The surface this binder covers is a patch of loops and short stretches of strand, with a helix at its edge, where small nonpolar side chains lie beside positively charged ones. It belongs to a CULT domain-containing protein from Solidesulfovibrio, and the sequence shown may be a single domain of it.

Target: MVCAACRLMITAPSWRVAVAGTHRHVFANPLGHVFEIGCFAAAPGCAAIGSATSDFSWFPGTLWQAAVCVACGRHLGWRYVQSDGGTFFGLILNRLHQMPENLA

Starting design, a 64-residue minibinder: SNERILRLARKALERFKRTKDLEDYYDSQGVFGPIYKKSKNPEFKKKLKEIMRRFKRVAEEIRR

Structure prediction before any mutation:
């Protein structure tokens, strides 16, 4: 799965995980912007930057950082730190290209 | 690191200049704004602030 803007390899389907019962989630931020995210155990093409915060976290009990493409700086999602110390990435799916069949 | 953050902010600015998509401007505020406010490093803050000002100027030019 590559960055839609610059085609850097970001993650792979083999890294998909279920978080809070499912892999895919649809959330809105406080401004009403809607994101469909997929949860992944790893995203080597992302840099998680800044201090972790719990403010407005969609996954209760987690801290998050913005995750950006390491090549072009596009915002791709968030890295979450769970209360047990585990981590995962919530990646905005329409900012990734999975395969030539991206309409499935 | 602070240098990685600045490099990424500059890359994001160059992408915004090409795309002219205001979504890139809104993303820059959400990603870099909190980093700016929380940092205690004056040289880093100065450099990041200049990059964020450039985002704003490009956004204003798009609207004009």
């Amino acid at each position: 799965m590559v960055c839609a803007a610059c085609r850097l390899m970001i993650t792979a389907p083999s890294w998909r995980v279920a978080v809070a019962g499912t892999h895919r989630h649809v959330f809105a931020n406080p401004l009403g912007h809607v994101f469909e995210i997929g949860c992944f155990a790893a995203a080597p093409g992302c840099a998680a930057i800044g201090s972790a915060t719990s403010d407005f976290s969609w996954f209760p009990g987690t801290l998050w950082q913005a995750a950006v493409c390491v090549a072009c700086g596009r915002h791709l999602g968030w890295r979450y730190v769970q209360s047990d110390g585990g981590t995962f990435f919530g990646l905005i799916l329409n900012r990734l290209h999975q395969m030539p069949e991206n309409l499935a | 690191s602070n240098e990685r953050i600045l490099r990424l902010a500059r890359k994001a600015l160059e992408r915004f200049k090409r795309t002219k998509d205001l979504e890139d401007y809104y993303d820059s505020q959400g990603v870099f704004g909190p980093i700016y406010k929380k940092s205690k490093n004056p040289e880093f803050k100065k450099k990041l602030k200049e990059i964020m000002r450039r985002f704003k100027r490009v956004a204003e030019e798009i609207r004009r």

The binder's first helix lies against target V68 and the V70–R74 loop, while its second reaches target I49, G50, H75 and R95. All structures and effects on binding here are computed, and none has been tested by experiment. Mutations are always in the binder, and each mutant is compared with the parent sequence, the best design up to that point.

## Mutant 1

Problem. Binder D27 rests against target H75 and forms a salt bridge with R95, while binder K38 grazes target S51 and T53. After D27R/K38R, is the binder predicted to bind more or less avidly?

Solution. Far less avidly, it seems, and no reliable bound arrangement emerges. An arginine facing target R95 would turn attraction into repulsion, though K38R may share the blame.

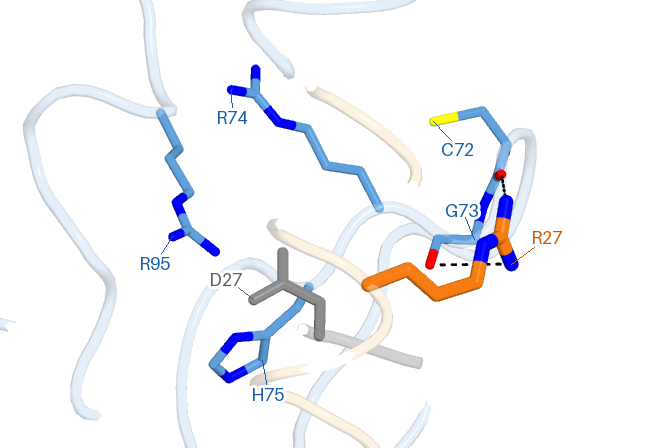
D27R near target R74, H75 and R95, with the old side chain in gray, the new one in orange and target residues in blue. Only one of the repeated predictions is pictured each time, with dashes for its possible hydrogen bonds; the text follows the consensus of the predictions, so the two can differ.

## Mutant 2

Problem. Binder E23, in the second helix, forms salt bridges with target R74 and R95. Is predicted binding diminished in the E23Y mutant?

Solution. Yes, it is predicted to be diminished. Y23 finds no lasting contact, and binder R15 leaves target A5. The mutant probably gives up charge pairing and gets nothing in return.

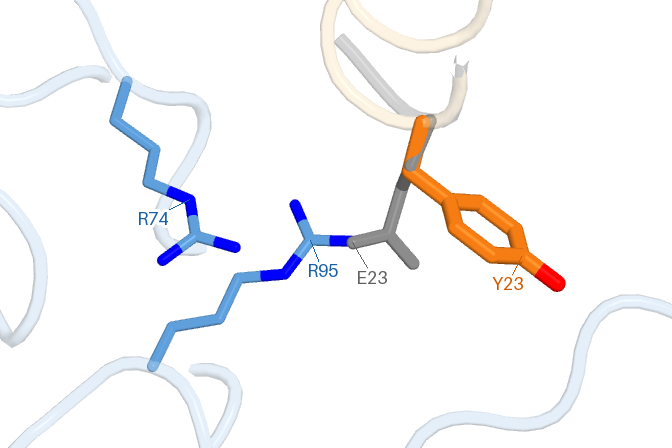
E23Y with target R74 and R95.

## Mutant 3

Problem. Binder R4 only brushes target A47 and V70, whereas binder I35 packs against target I49 and G50. Does R4F/I35Q reduce the predicted affinity?

Solution. Yes, the predicted drop is large, and the binder cannot be placed with confidence. Polar glutamine may be a poor partner for target I49, but its effect is not separated from that of R4F.

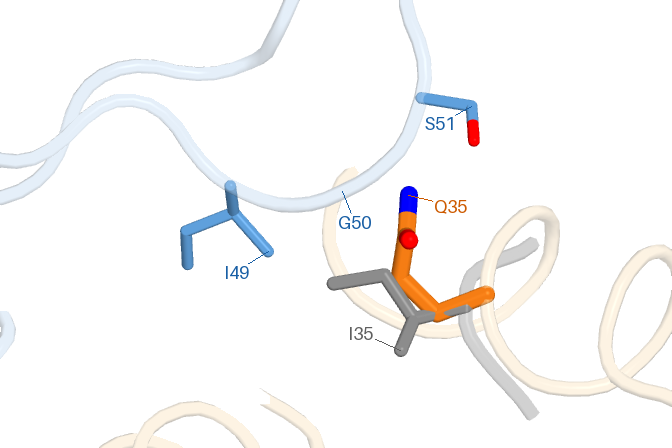
I35Q beside target I49, G50 and S51.

## Mutant 4

Problem. Binder K11, in the first helix, lies against target C72 and hydrogen-bonds to the backbone of A71. Tell me whether K11E affects modelled binding.

Solution. It seems to: modelled binding weakens. E11 still touches target C72, but the hydrogen bond goes, as does the contact of binder D27 with target H75. The negative charge may matter more than the missing bond, since a carboxylate is unwelcome near backbone carbonyl oxygens.

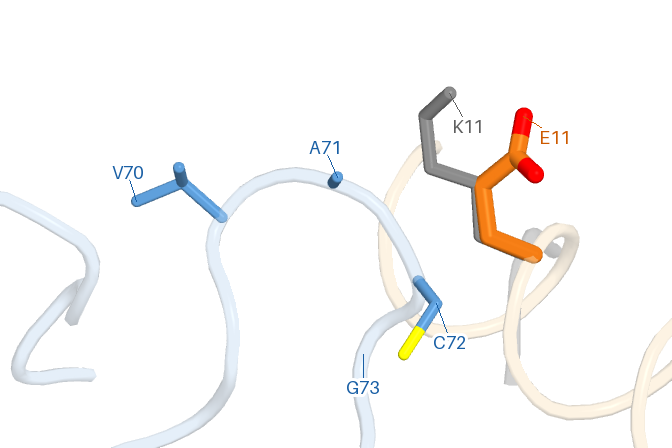
K11E beside the target loop from V70 to G73.

## Mutant 5

Problem. Binder R7 has no lasting contact with the target, and binder I35 sits on target I49 and G50. After R7W/I35L, should we expect more or less avid binding?

Solution. Less avid, by prediction, with no dependable bound arrangement. Leucine is as nonpolar as isoleucine but branches differently, so shape may count at position 35. The bulky W7 could also be responsible.

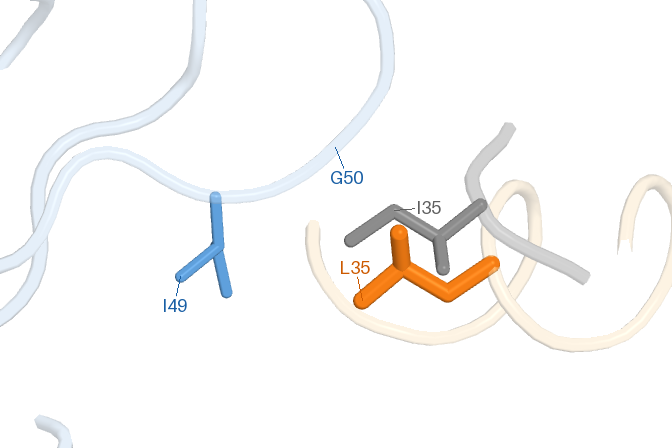
I35L with target I49 and G50.

## Mutant 6

Problem. Binder K11 contacts target A71 and C72, and binder D27 contacts target H75 and R95. Is predicted binding diminished in K11L/D27S?

Solution. No, it is predicted to stay about the same. L11 keeps the contact with target C72, while S27 stays against target H75 and hydrogen-bonds to R95. Unless opposing effects cancel, lysine's hydrogen bond is dispensable and a small polar residue can stand in for aspartate.

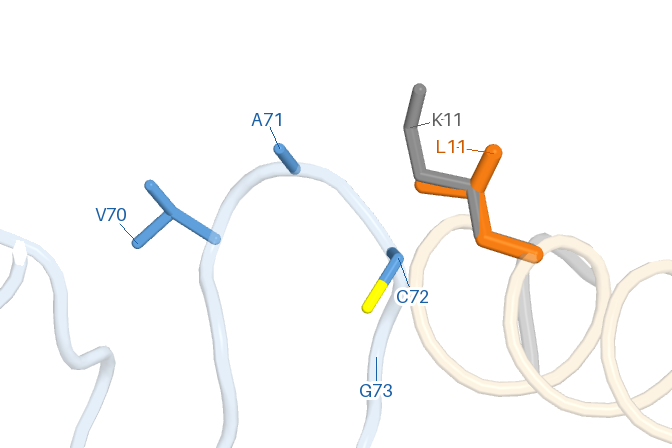
K11L next to target V70, A71, C72 and G73.

## Mutant 7

Problem. Binder V31, in the second helix, nestles among target I49, A66 and H75. Does V31P reduce the computed affinity?

Solution. Yes, computed affinity falls sharply, and no convincing complex forms. Proline lacks the amide hydrogen that helical bonding uses, so it probably distorts the helix as well as disturbing valine's fit.

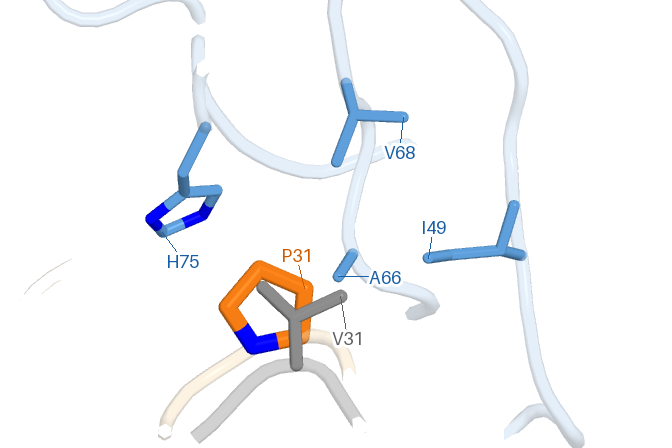
V31P among target I49, A66, V68 and H75.

## Mutant 8

Problem. Binder R7 makes no steady contact, while binder F32 leans on target I49. Tell me whether R7K/F32T affects predicted binding.

Solution. It seems to: predicted binding weakens greatly, and the binder's placement becomes uncertain. R7K is conservative, so the likelier cause is F32T, which replaces a broad ring with a short polar side chain. Neither is tested alone.

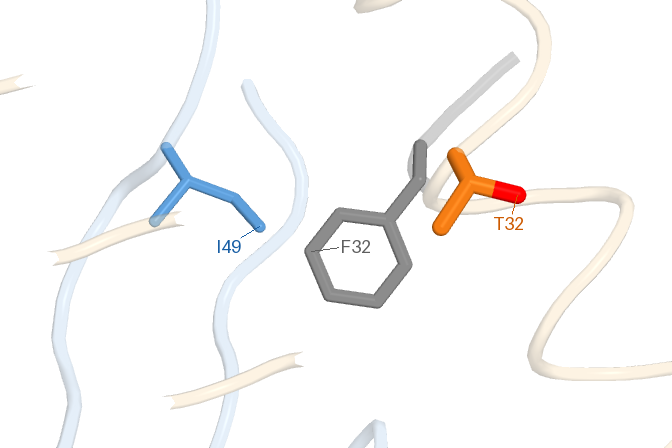
F32T with target I49.

## Mutant 9

Problem. Binder D27 sits against target H75 and pairs with R95. After D27W alone, does the modelled binder bind more or less avidly?

Solution. Much less avidly, the modelling suggests, and it settles into no trustworthy position. Serine appeared tolerable here, so lost charge is probably not the whole explanation. Tryptophan is likely too large for this polar site.

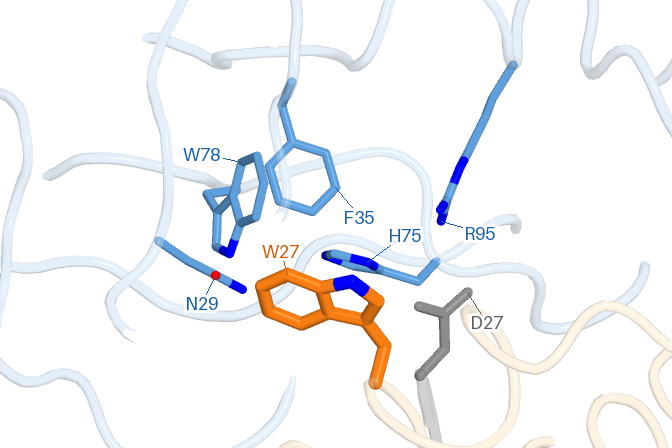
D27W among target N29, F35, H75, W78 and R95.

## Mutant 10

Problem. Binder K11 hydrogen-bonds to the backbone of target A71 and touches C72. Binder R15 lies against target A5, C72 and R74, close to the last one's positive charge. Is predicted binding diminished in K11R/R15N?

Solution. No, it is predicted to be essentially undiminished. R11 keeps target C72 and bonds to the backbone of V70 instead, while N15 only skims the former partners of R15. Relief from charge repulsion may offset the lost packing.

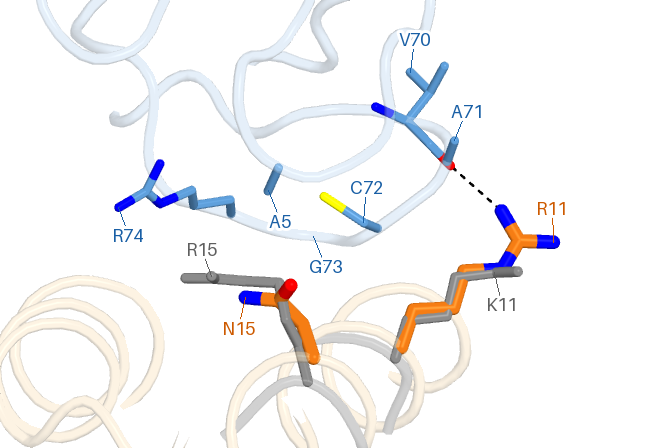
K11R/R15N with target A5 and the V70–R74 loop.

## Mutant 11

Problem. Binder R15 meets target A5, C72 and the like-charged R74. Does R15Y reduce the expected affinity?

Solution. Yes, expected affinity falls. Y15 touches target A5 and R74 but loses C72. The repulsion is gone, yet a rigid ring may follow this loop less well than flexible arginine does.

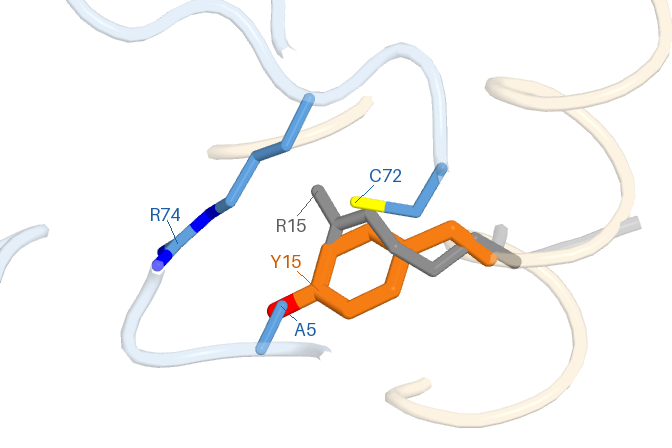
R15Y with target A5, C72 and R74.

## Mutant 12

Problem. Binder E23 pairs with target R74 and R95, and its neighbor D24 has no steady contact. Tell me whether E23Q/D24Y affects predicted binding.

Solution. It seems to: predicted binding improves, and this becomes the parent sequence. Q23 only grazes the arginines, but Y24 packs against target R74. Binder R15 moves away from that like charge, touching target C6 and hydrogen-bonding to the backbone of A5. An aromatic ring suits arginine's flat, charged end, so this packing and the rearranged R15 plausibly outweigh the lost salt bridges. Neither mutation can be credited alone.

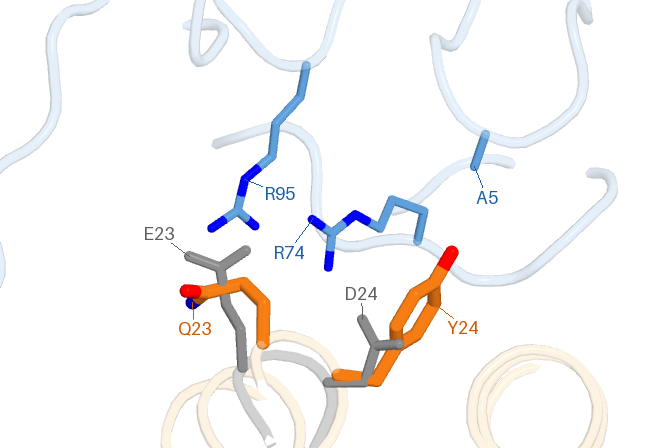
E23Q/D24Y with target A5, R74 and R95.

## Mutant 13

Problem. Binder R15 now bonds to the backbone of target A5 and packs against A5, C6 and C72. Binder G30 has no lasting contact. After R15A/G30Y, is binding predicted to be more or less avid?

Solution. Less avid, the prediction says. A15 scarcely reaches target C72, and Y30 finds no steady partner. Binder K11 loses target A71 and C72, and binder A12 loses a backbone hydrogen bond with C72. New contacts, from binder D21 and Q23 to target R74 and from binder Y24 to target C72, apparently do not compensate. Either mutation could be shifting the first helix.

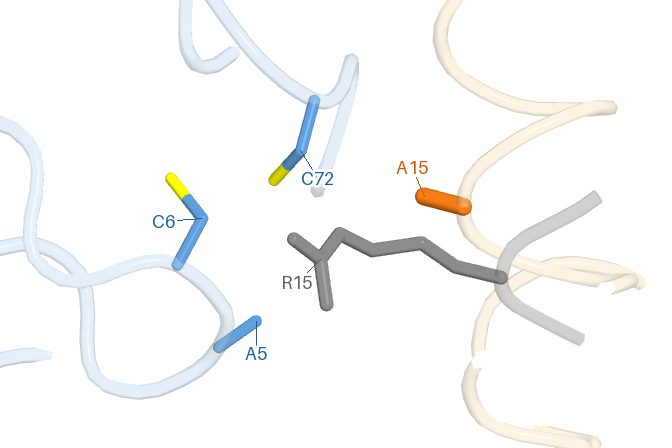
R15A with target A5, C6 and C72.

## Mutant 14

Problem. Binder L8, in the first helix, rests on target V70. Is modelled binding diminished in L8V?

Solution. Yes, modelled binding is greatly diminished, with no credible bound arrangement. Valine is shorter and less comfortable in a helix, so it probably cannot fill leucine's place against this nonpolar patch.

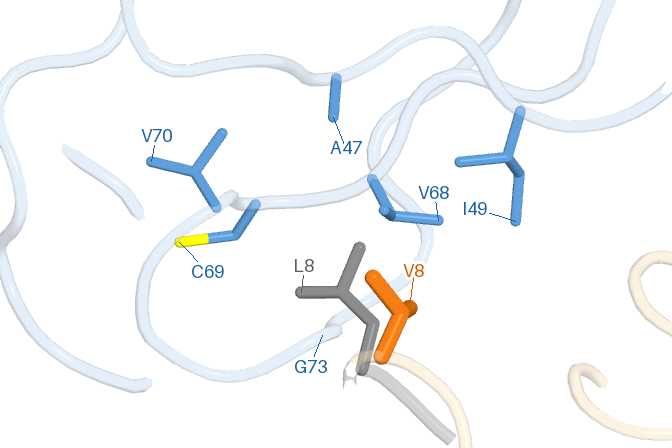
L8V near target A47, I49, V68, V70 and G73.

## Mutant 15

Problem. Binder I5 packs against target I49, and binder K11 touches target C72 while bonding to the backbone of A71. Does I5T/K11A reduce the predicted affinity?

Solution. No, it raises the predicted affinity, and both mutations join the parent sequence. T5 only brushes target I49, while A11 keeps C72 without the hydrogen bond. Contacts alone do not explain the gain. Alanine's small size and preference for helices may help, but the two effects are not separated.

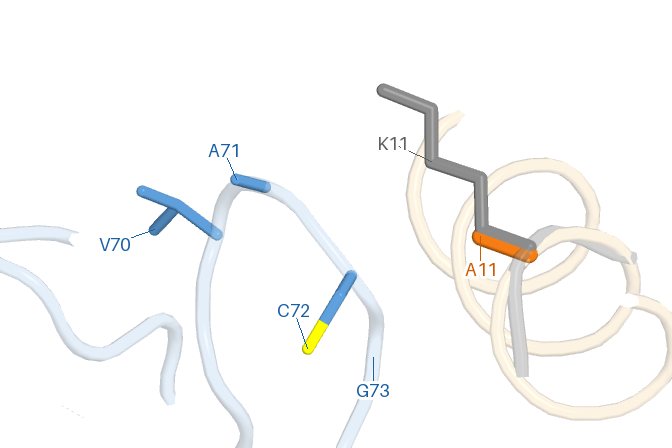
K11A beside the target loop from V70 to G73.

## Mutant 16

Problem. In this parent, binder R4 touches target A47 and bonds to the backbone of A48, while binder L8 covers target V68, V70 and G73. Tell me whether R4E/L8V affects computed binding.

Solution. It seems to: computed binding weakens. E4 retains only target A47, and V8 only V68. Binder Q23 gains target R74, but binder R15 loses its packing on target A5, and binder K38 its hydrogen bond to target T53. Valine's short reach again looks costly. The milder drop than for L8V alone need not reflect R4E, because the parent has changed too.

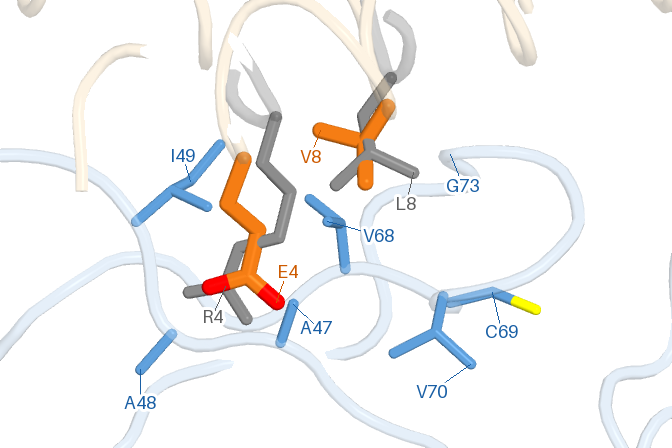
R4E/L8V with target A47–I49, V68–V70 and G73.

## Mutant 17

Problem. Binder D27 now forms salt bridges with target R74 and R95 and touches H75, while binder I35 lies on target I49 and G50. After D27N/I35L, is more or less avid binding expected?

Solution. Far less avid binding is expected, and the complex cannot be modelled confidently. With E23 already replaced, aspartate's charge may matter more than it did when serine was tried. I35L also appeared in an earlier weakened mutant, so either change could be responsible.

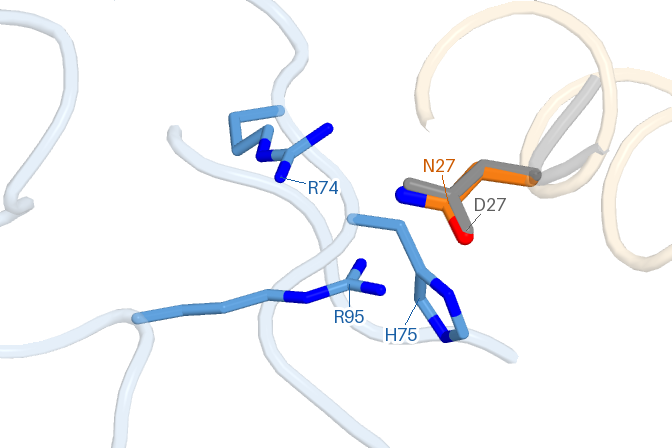
D27N, laid onto the earlier design's pose, with target R74, H75 and R95.

## Mutant 18

Problem. Binder G30, in the second helix, makes no steady contact with the target. Is predicted binding diminished in G30Y?

Solution. Yes, it is predicted to be severely diminished, even though Y30 reaches target N29, H75 and W78. The new contacts do not explain the loss. A large ring may crowd the approach of the helix where glycine leaves room, which could also have contributed in R15A/G30Y.

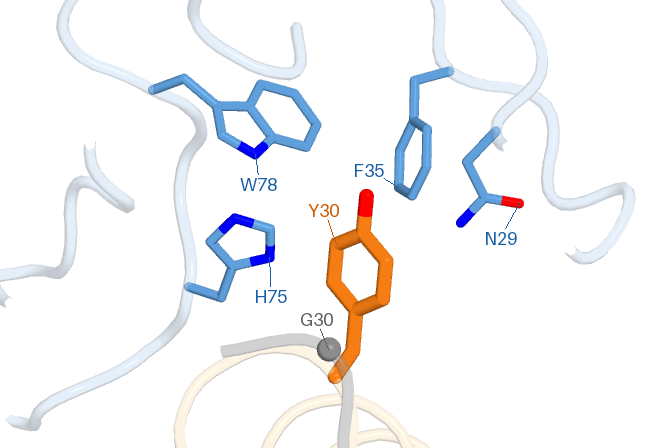
G30Y among target N29, F35, H75 and W78.

## Mutant 19

Problem. Binder F32 lays its ring against target I49. Does F32Y reduce the modelled affinity?

Solution. No, modelled affinity rises, and the mutation enters the parent sequence. Y32 still packs against target I49, with no new partner to account for the gain. Its hydroxyl may simply suit a partly exposed position while the ring preserves the packing.

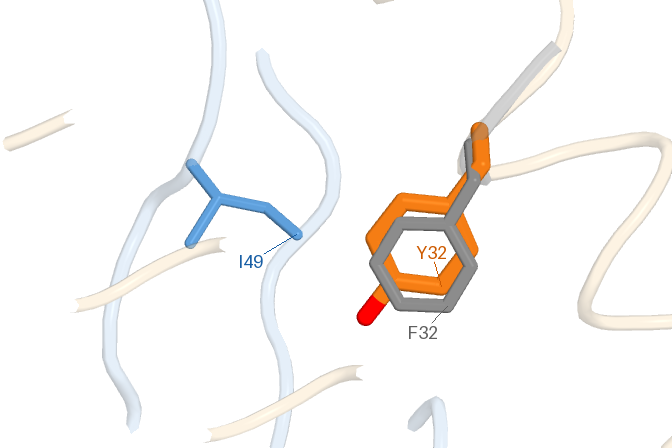
F32Y with target I49.

## What the target wants

The best design overall carries I5T/K11A/E23Q/D24Y/F32Y. It is predicted to bind far better than the starting design, and its interface is modelled with confidence.

Final design: SNERTLRLARAALERFKRTKDLQYYYDSQGVYGPIYKKSKNPEFKKKLKEIMRRFKRVAEEIRR

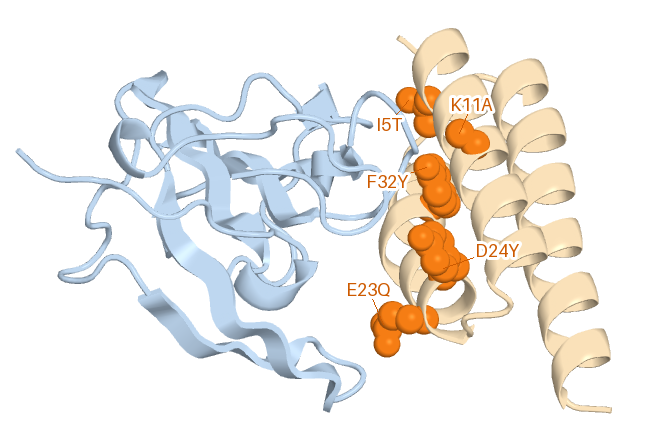
The whole final complex, with the target in pale blue, the binder in pale orange and side chains that differ from the start as orange spheres.

The predictions favor well-fitted nonpolar packing: binder L8 against target V68, V70 and G73, binder V31 against target A66 and H75, and binder Y32 and I35 against target I49. Position 8 prefers leucine to valine, and position 32 prefers tyrosine to phenylalanine. Isoleucine is the safer choice at 35, although its replacements all come paired with other mutations.

Along the target loop around C72, the favored design uses small side chains, A11 and A12, with R15 reaching the backbone of target A5. For target R74 and R95 it offers the negative charge of D27, together with the ring of Y24 against R74, an arrangement that tolerates neutral Q23. Binder Y26 on target H33 and binder K38 bonded to target T53 complete the interface.

The predictions argue against glutamate at binder position 11, tyrosine at 15 or 23, bulk at 27 or 30, and proline at 31. Paired mutations also cast doubt on a positive charge at 27 and a short polar residue at 32. Overall, they favor side chains that fit the available space over those that merely add contacts.